Designing an antibody Fv against a CDGSH-type iron-binding zinc finger protein

Target, a CDGSH-type iron-binding zinc finger protein from Burkholderiaceae, or one domain of it: MTTTITLTDDGPLQVTGDFDLVDDAGVAFRRRKMCLLCRCGRTLRPPFCDASHTAAEFVSCPRAPLPTPIEDA

Starting binder: VH: QVQLVQSGAEVKKPGASVKVSCKASGYTFPYLTFNWVRQAPGQGLEWMGEIGDLYDETYYDEKFQGRVTMTRDTSISTAYMELSRLRSDDTAVYYCARMSLLPDSSLDYWGQGTTVTVSS VL: DIQMTQSPSFLSASVGDRVTITCRASQSISDYLAWYQQKPEKAPKRLIYKASNLQSGVPSRFSGSGSGTEFTLTISSLQPEDFATYYCQQYYDDPITFGQGTKLEIK

The site combines target strands carrying T6, T8, Q14, M34 and L36 with a basic loop from R30 to K33, a loop region containing R45 and F48 to A51, and helical H53. Binder residues are marked HC (heavy chain) or LC (light chain), and unmarked residues are the target's. Numbering is sequential along each chain. All structures and binding effects here come from computation, not measurement.

1. HC D104 forms a salt bridge with R45, while LC D94 forms one with R32 and hydrogen-bonds to the K33 backbone. Would the binder bind better or worse after HC D104Y and LC D94Y? Result: Far worse, by prediction. No reliable pose emerges, but trading carboxylates for bulky neutral rings probably leaves both arginines poorly paired.

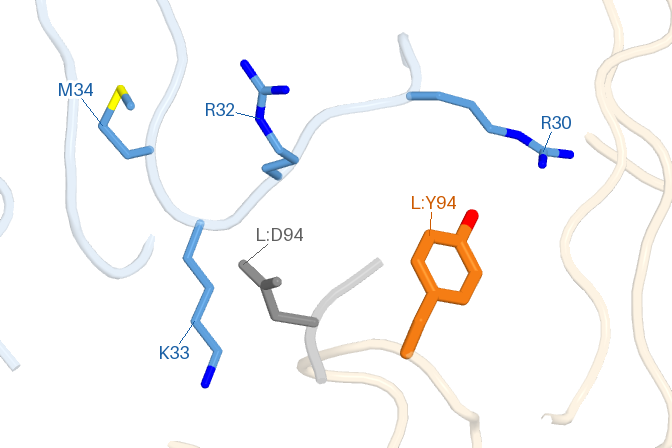
LC D94Y near R32 and K33, with the old side chain gray, the new one orange and target residues blue. Throughout, dashed lines are the polar contacts of just the one model drawn; the text follows the consensus of the predictions, so the two can differ.

2. HC L101 rests against M34 and L36, and LC D93 makes a salt bridge with R31. Does combining HC L101I with LC D93G sacrifice binding strength? Result: Yes, predicted strength falls, and the starting design stays. The variant cannot be placed with confidence, so the lost charge and isoleucine's different branching are only possible causes.

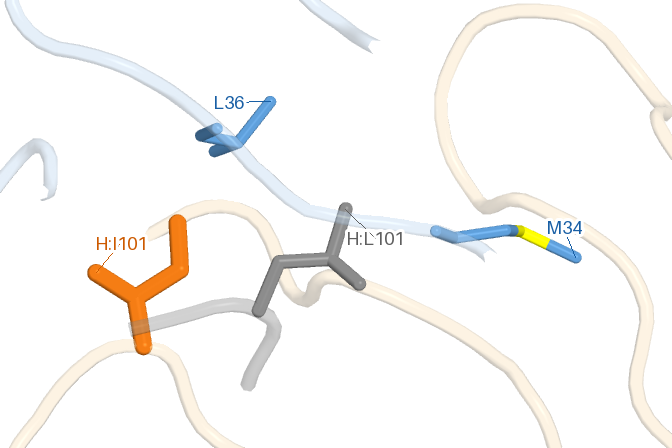
HC L101I near M34 and L36, with the variant laid onto the earlier pose.

3. HC Y55 lies against T6 and Q14, and HC P103 against F48. In what direction, if any, would HC Y55H and HC P103V move binding? Result: Upward in the model, making this the best design so far. The histidine hydrogen-bonds to T6, and HC Y31 to T8. The valine contacts R45, F48 and D50 and forms a backbone hydrogen bond with C49, plausibly because it has the amide hydrogen that proline lacks. Either replacement could supply the gain.

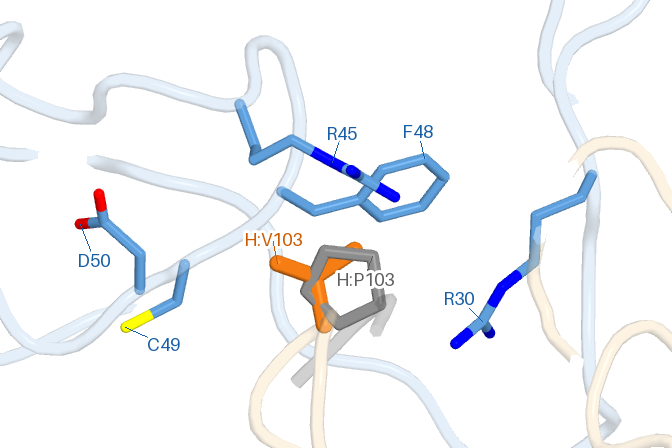
HC P103V with R45, F48, C49 and D50.

4. LC D31 now forms a salt bridge with R45, while LC Y91 only grazes R30 and R32. Is the variant with LC D31S and LC Y91H a stronger binder than the best design so far? Result: No, it is predicted to be far weaker. Its pose is uncertain, though removing an acidic partner of R45 may contribute.

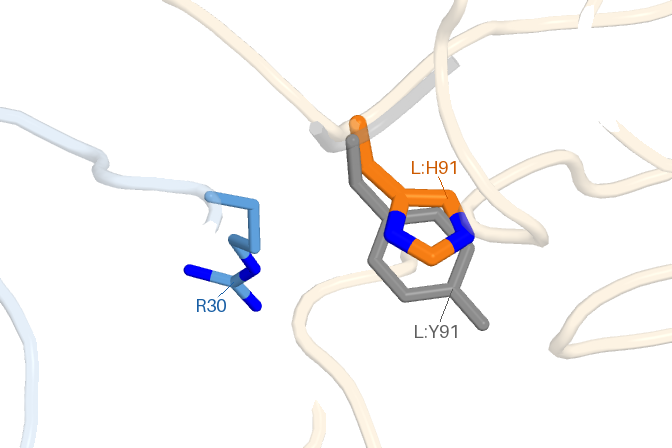
LC Y91H near R30, with the variant laid onto the earlier pose.

5. HC V103 touches R45, F48 and D50 and bonds to the C49 backbone, while HC D104 pairs with R45. Would binding be better or worse after HC V103I and HC D104S? Result: Worse, according to the prediction. Isoleucine keeps R45 and F48 but loses D50 and the C49 bond, and serine makes no lasting contact. Losing the salt bridge may loosen the whole loop.

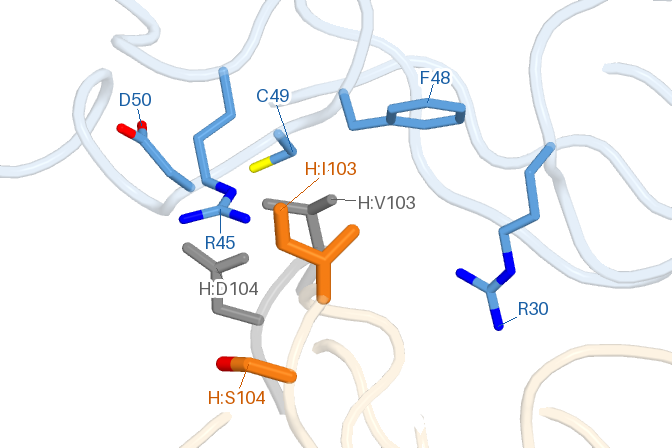
HC V103I and HC D104S with R45, F48, C49 and D50.

6. HC V103 still sits among R45, F48, C49 and D50, and LC Y91 brushes R30 and R32. Does HC V103I sacrifice strength when paired with LC Y91L? Result: No, predicted strength improves, and both replacements carry forward. The larger isoleucine keeps valine's contacts and reaches R30, while the leucine remains at the margin. The contrast with step 5 suggests that HC D104S was the liability there, although neither step tests isoleucine alone.

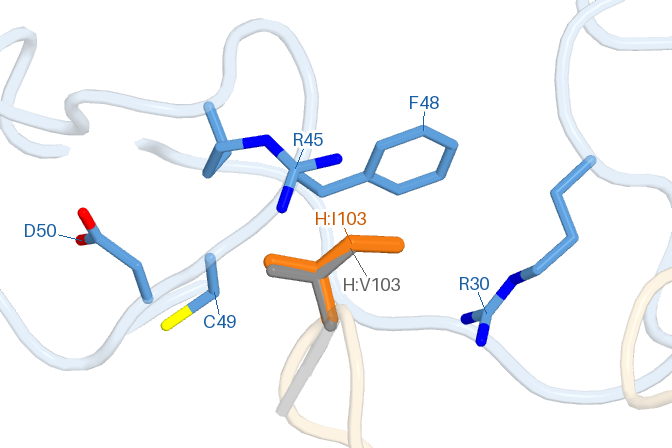
HC V103I with R30, R45, F48, C49 and D50.

7. HC L101 covers Q14, M34 and L36, while LC K50 lies against the similarly charged R45. Which way, if any, would HC L101H and LC K50W move binding? Result: Downward, as computed. Histidine retains only L36. Tryptophan contacts R45, but the HC D104 salt bridge disappears. That loss and poorer hydrophobic packing may outweigh any relief from repulsion.

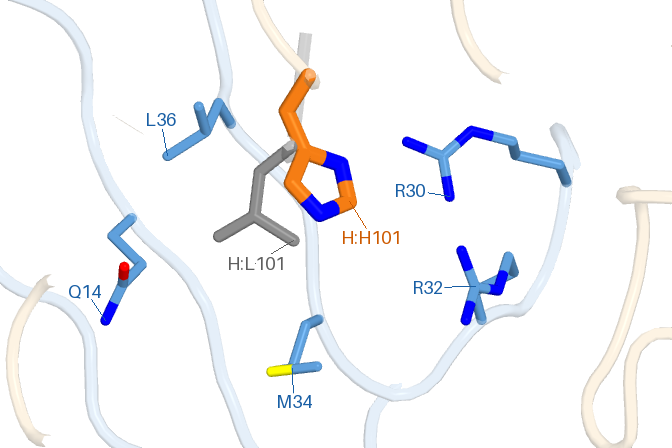
HC L101H with Q14, M34 and L36.

8. HC S106, in the third heavy-chain binding loop, has no stable contact with the target. Is the HC S106D variant a stronger binder than the best design so far? Result: Yes, it is predicted to be stronger and is kept. Aspartate makes no stable contact either, but HC L102 now packs against L36, HC I103 against C49 and LC Y32 against R45. The effect seems indirect, perhaps through loop shape or longer-range attraction to this basic site.

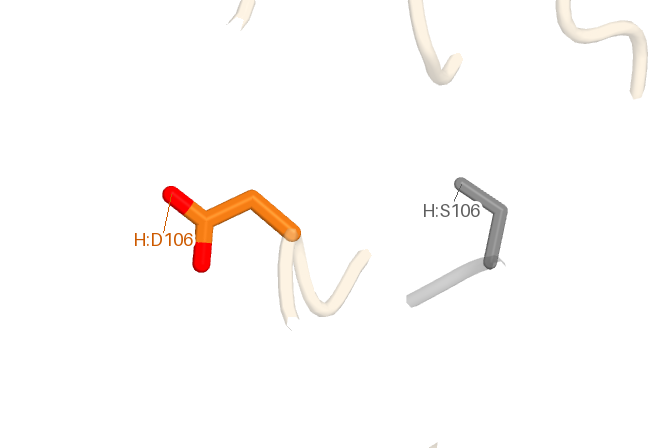
HC S106D, with the old binder laid onto the new pose and no target residue near enough to draw.

9. HC E50 forms a salt bridge with R32 and touches M34. LC Y32 lies against R30 and R45, hydrogen-bonding to the latter. Would the binder do better or worse with HC E50W and LC Y32E? Result: Worse, the model suggests. Tryptophan contacts K33 and M34, and the new glutamate pairs with R30. These gains apparently fail to repay the interactions lost at R32 and R45.

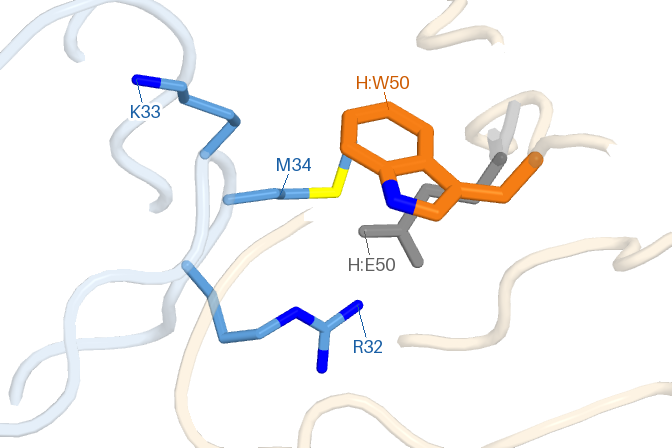
HC E50W with R32, K33 and M34.

10. HC I103 nestles among R30, R45, F48, C49 and D50, and the LC L91 backbone hydrogen-bonds to R30. Do HC I103P and LC L91V sacrifice binding strength? Result: Yes, a great deal of predicted strength is lost. Valine preserves the R30 bond, whereas proline only skims the target and loses the C49 backbone bond. That makes proline the likelier cause, consistent with step 3.

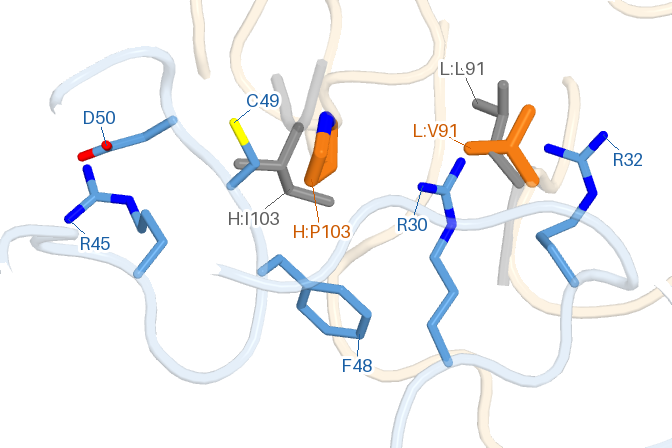
HC I103P and LC L91V with R30, R45, F48 and C49.

11. HC D104 pairs with R45, and LC I96 leans on R32. In what direction, if any, would HC D104G and LC I96T move binding? Result: Sharply downward in the prediction. Threonine still contacts R32, but glycine offers R45 no partner, and HC I103 loses its packing against C49 and D50. The damage therefore seems centred on the heavy-chain loop.

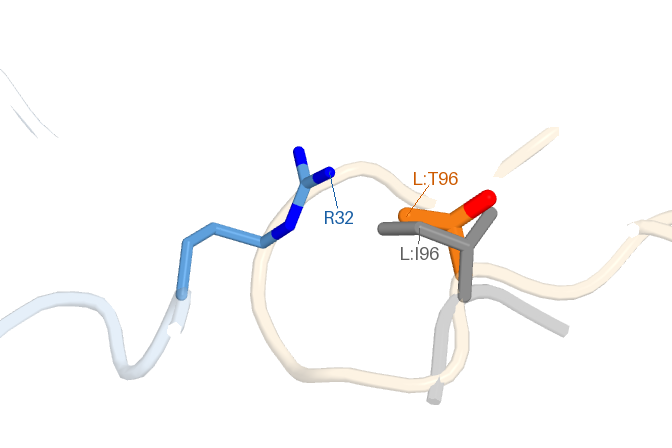
LC I96T beside R32.

12. HC E57 hydrogen-bonds to Q14 and touches T16 and M34. LC Y92 lies along F29 to R31 and bonds to the backbone of F29, R31 and R32. Is the variant with HC E57D and LC Y92N stronger than the best design so far? Result: No, its computed binding is far weaker. There is no trustworthy pose to inspect, but both side chains shrink and may no longer reach their partners.

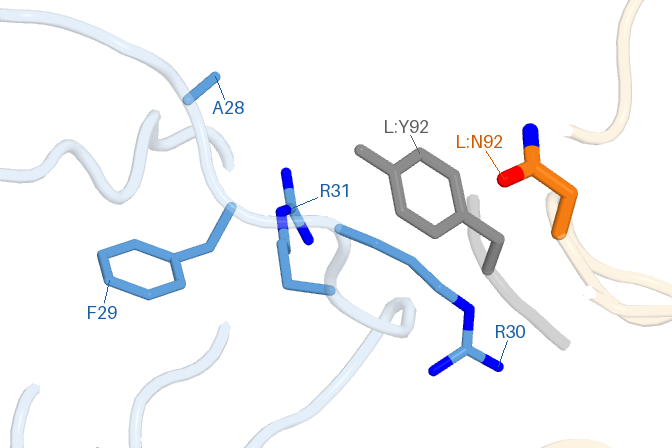
LC Y92N with F29, R30 and R31.

13. HC Y31 spans T8, P12, L36 and H53, while HC E50 pairs with R32 beside M34. Would binding be better or worse after HC Y31M and HC E50Y? Result: Worse, as modelled. Methionine misses H53. The new tyrosine hydrogen-bonds to R32 and the backbone of K33 and M34, but neutral hydrogen bonds may not make up for a salt bridge. Either replacement could be responsible.

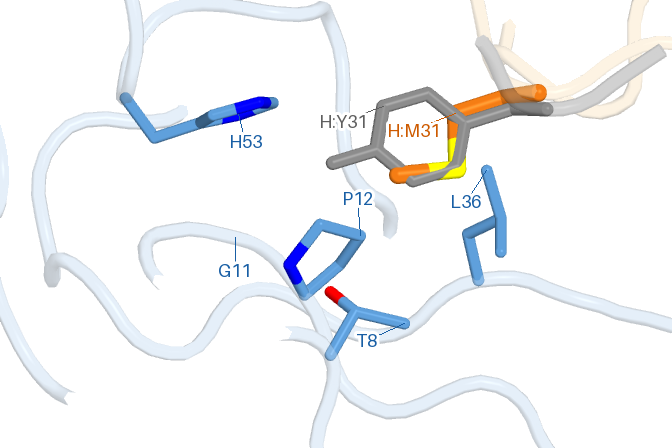
HC Y31M with T8, P12, L36 and H53.

14. HC L54 contacts T6, T8 and Q14, while LC Y32 touches R30 and hydrogen-bonds to R45. Do HC L54I and LC Y32W cost binding strength? Result: Yes, the predicted cost is large. Isoleucine keeps only Q14. Tryptophan engages F29, R30 and F48 but leaves R45, and HC D104 ends up near the like-charged D50. Reduced strand coverage and a disturbed R45 neighbourhood could both matter.

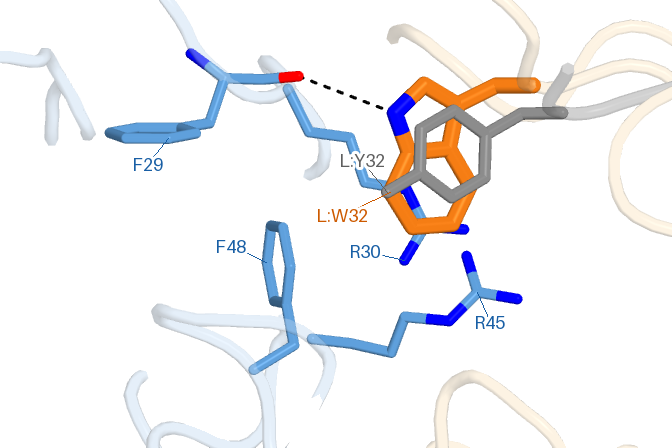
LC Y32W with F29, R30, R45 and F48.

15. HC T33 just reaches M34, while HC I103 contacts R30, R45 and F48 to D50. Which way, if any, would HC T33S and HC I103V move binding? Result: Steeply downward, by computation. The binder shifts, serine has no steady partner, valine only grazes R30 and R45, and neighbouring residues lose packing on M34 and L36. Valine fitted well in step 3, so the cause may be the changed surroundings or the trimming of both side chains together.

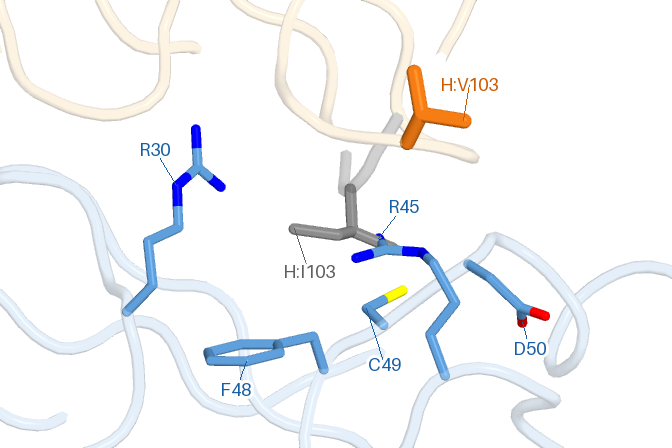
HC I103V with R30, R45, F48, C49 and D50.

16. HC D104 and LC D93 form salt bridges with R45 and R31, respectively. Is the variant with HC D104G and LC D93G stronger than the best design so far? Result: No, it is expected to be far weaker. Both bridges vanish, and HC I103 loses packing against R30, C49 and D50. A new backbone bond from LC D94 to R31 apparently cannot compensate.

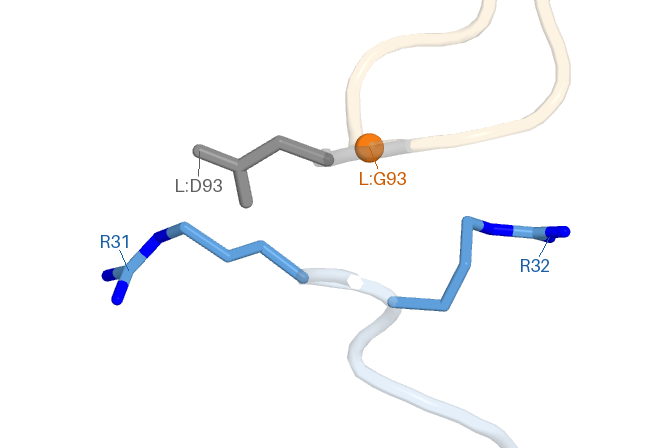
LC D93G with R31 and R32.

17. HC D104 supplies a carboxylate to R45. Would the binder bind better or worse after HC D104G alone? Result: Far worse, the model says. The salt bridge goes, along with HC I103's packing against C49 and D50 and LC Y32's against R45. This replacement could by itself account for steps 11 and 16. The aspartate probably anchors the loop, and glycine's flexibility may add to the loss.

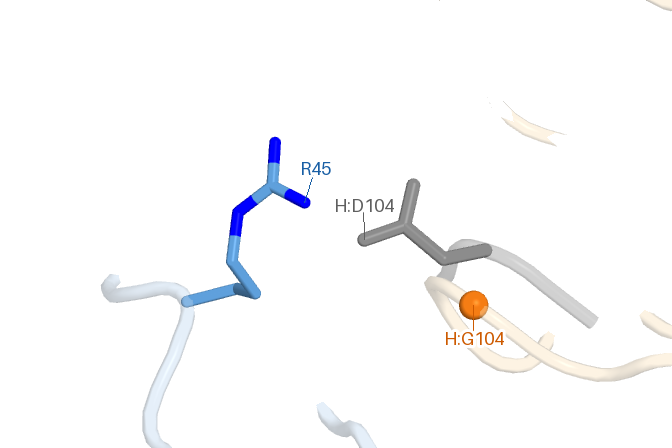
HC D104G beside R45.

18. HC H55 rests on T6, and LC Y92 runs along F29 to R32. Do HC H55T and LC Y92W sacrifice binding strength? Result: Yes, predicted strength drops. Tryptophan keeps most contacts but loses the hydrogen bond to F29, presumably for lack of a hydroxyl. Threonine scarcely reaches T6 and Q14, and HC Y31 and HC L54 lose strand contacts, so both replacements may contribute.

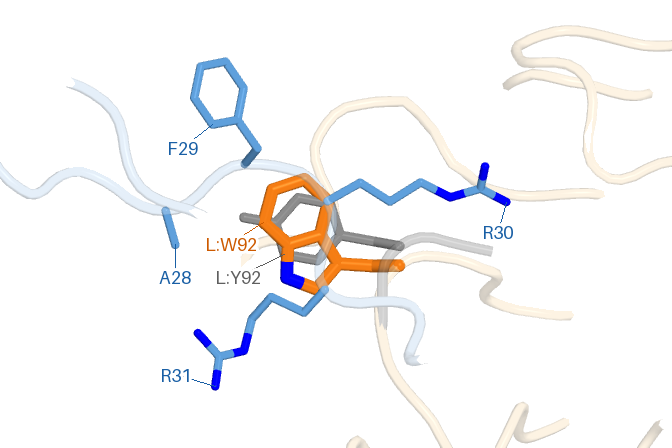
LC Y92W with F29, R30 and R31.

The best design overall comes from step 8. It carries HC Y55H, HC P103I, HC S106D and LC Y91L, and is predicted to bind far better than the start.

Final binder: VH: QVQLVQSGAEVKKPGASVKVSCKASGYTFPYLTFNWVRQAPGQGLEWMGEIGDLHDETYYDEKFQGRVTMTRDTSISTAYMELSRLRSDDTAVYYCARMSLLIDSDLDYWGQGTTVTVSS VL: DIQMTQSPSFLSASVGDRVTITCRASQSISDYLAWYQQKPEKAPKRLIYKASNLQSGVPSRFSGSGSGTEFTLTISSLQPEDFATYYCQQLYDDPITFGQGTKLEIK

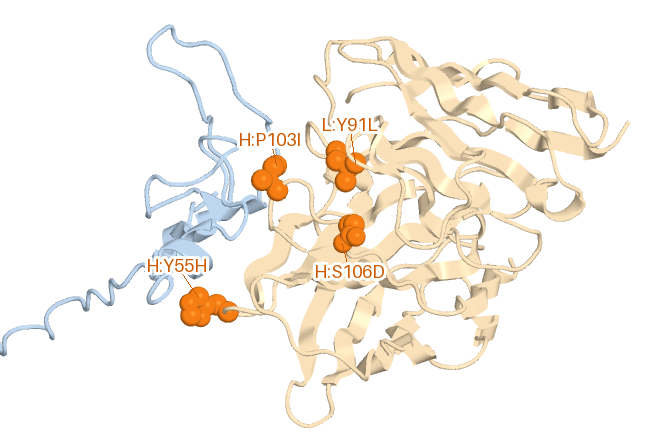
The final complex, with the target pale blue, the binder pale orange and side chains that differ from the start shown as orange spheres.

The predictions favor acidic side chains facing this target's arginines. The clearest case is HC D104 at R45, supported by LC D31. HC E50 and LC D94 pair with R32, and LC D93 with R31, though these were only changed alongside other positions. Aspartate at HC 106 helps without steady contact.

They also favor a branched hydrophobic residue at HC 103, isoleucine in the best design, that packs near F48 and bonds to the C49 backbone. Leucines at HC 54, HC 101 and HC 102 cover the strands together with HC Y31 and HC H55, while HC E57 reaches Q14. Tyrosines at LC 32 and LC 92 combine packing with hydrogen bonds to the target's loops.

Above all, the predictions argue against removing HC D104. Paired replacements also caution against proline at HC 103, trading salt bridges for aromatic bulk, and assuming that a similar side chain will preserve the fit.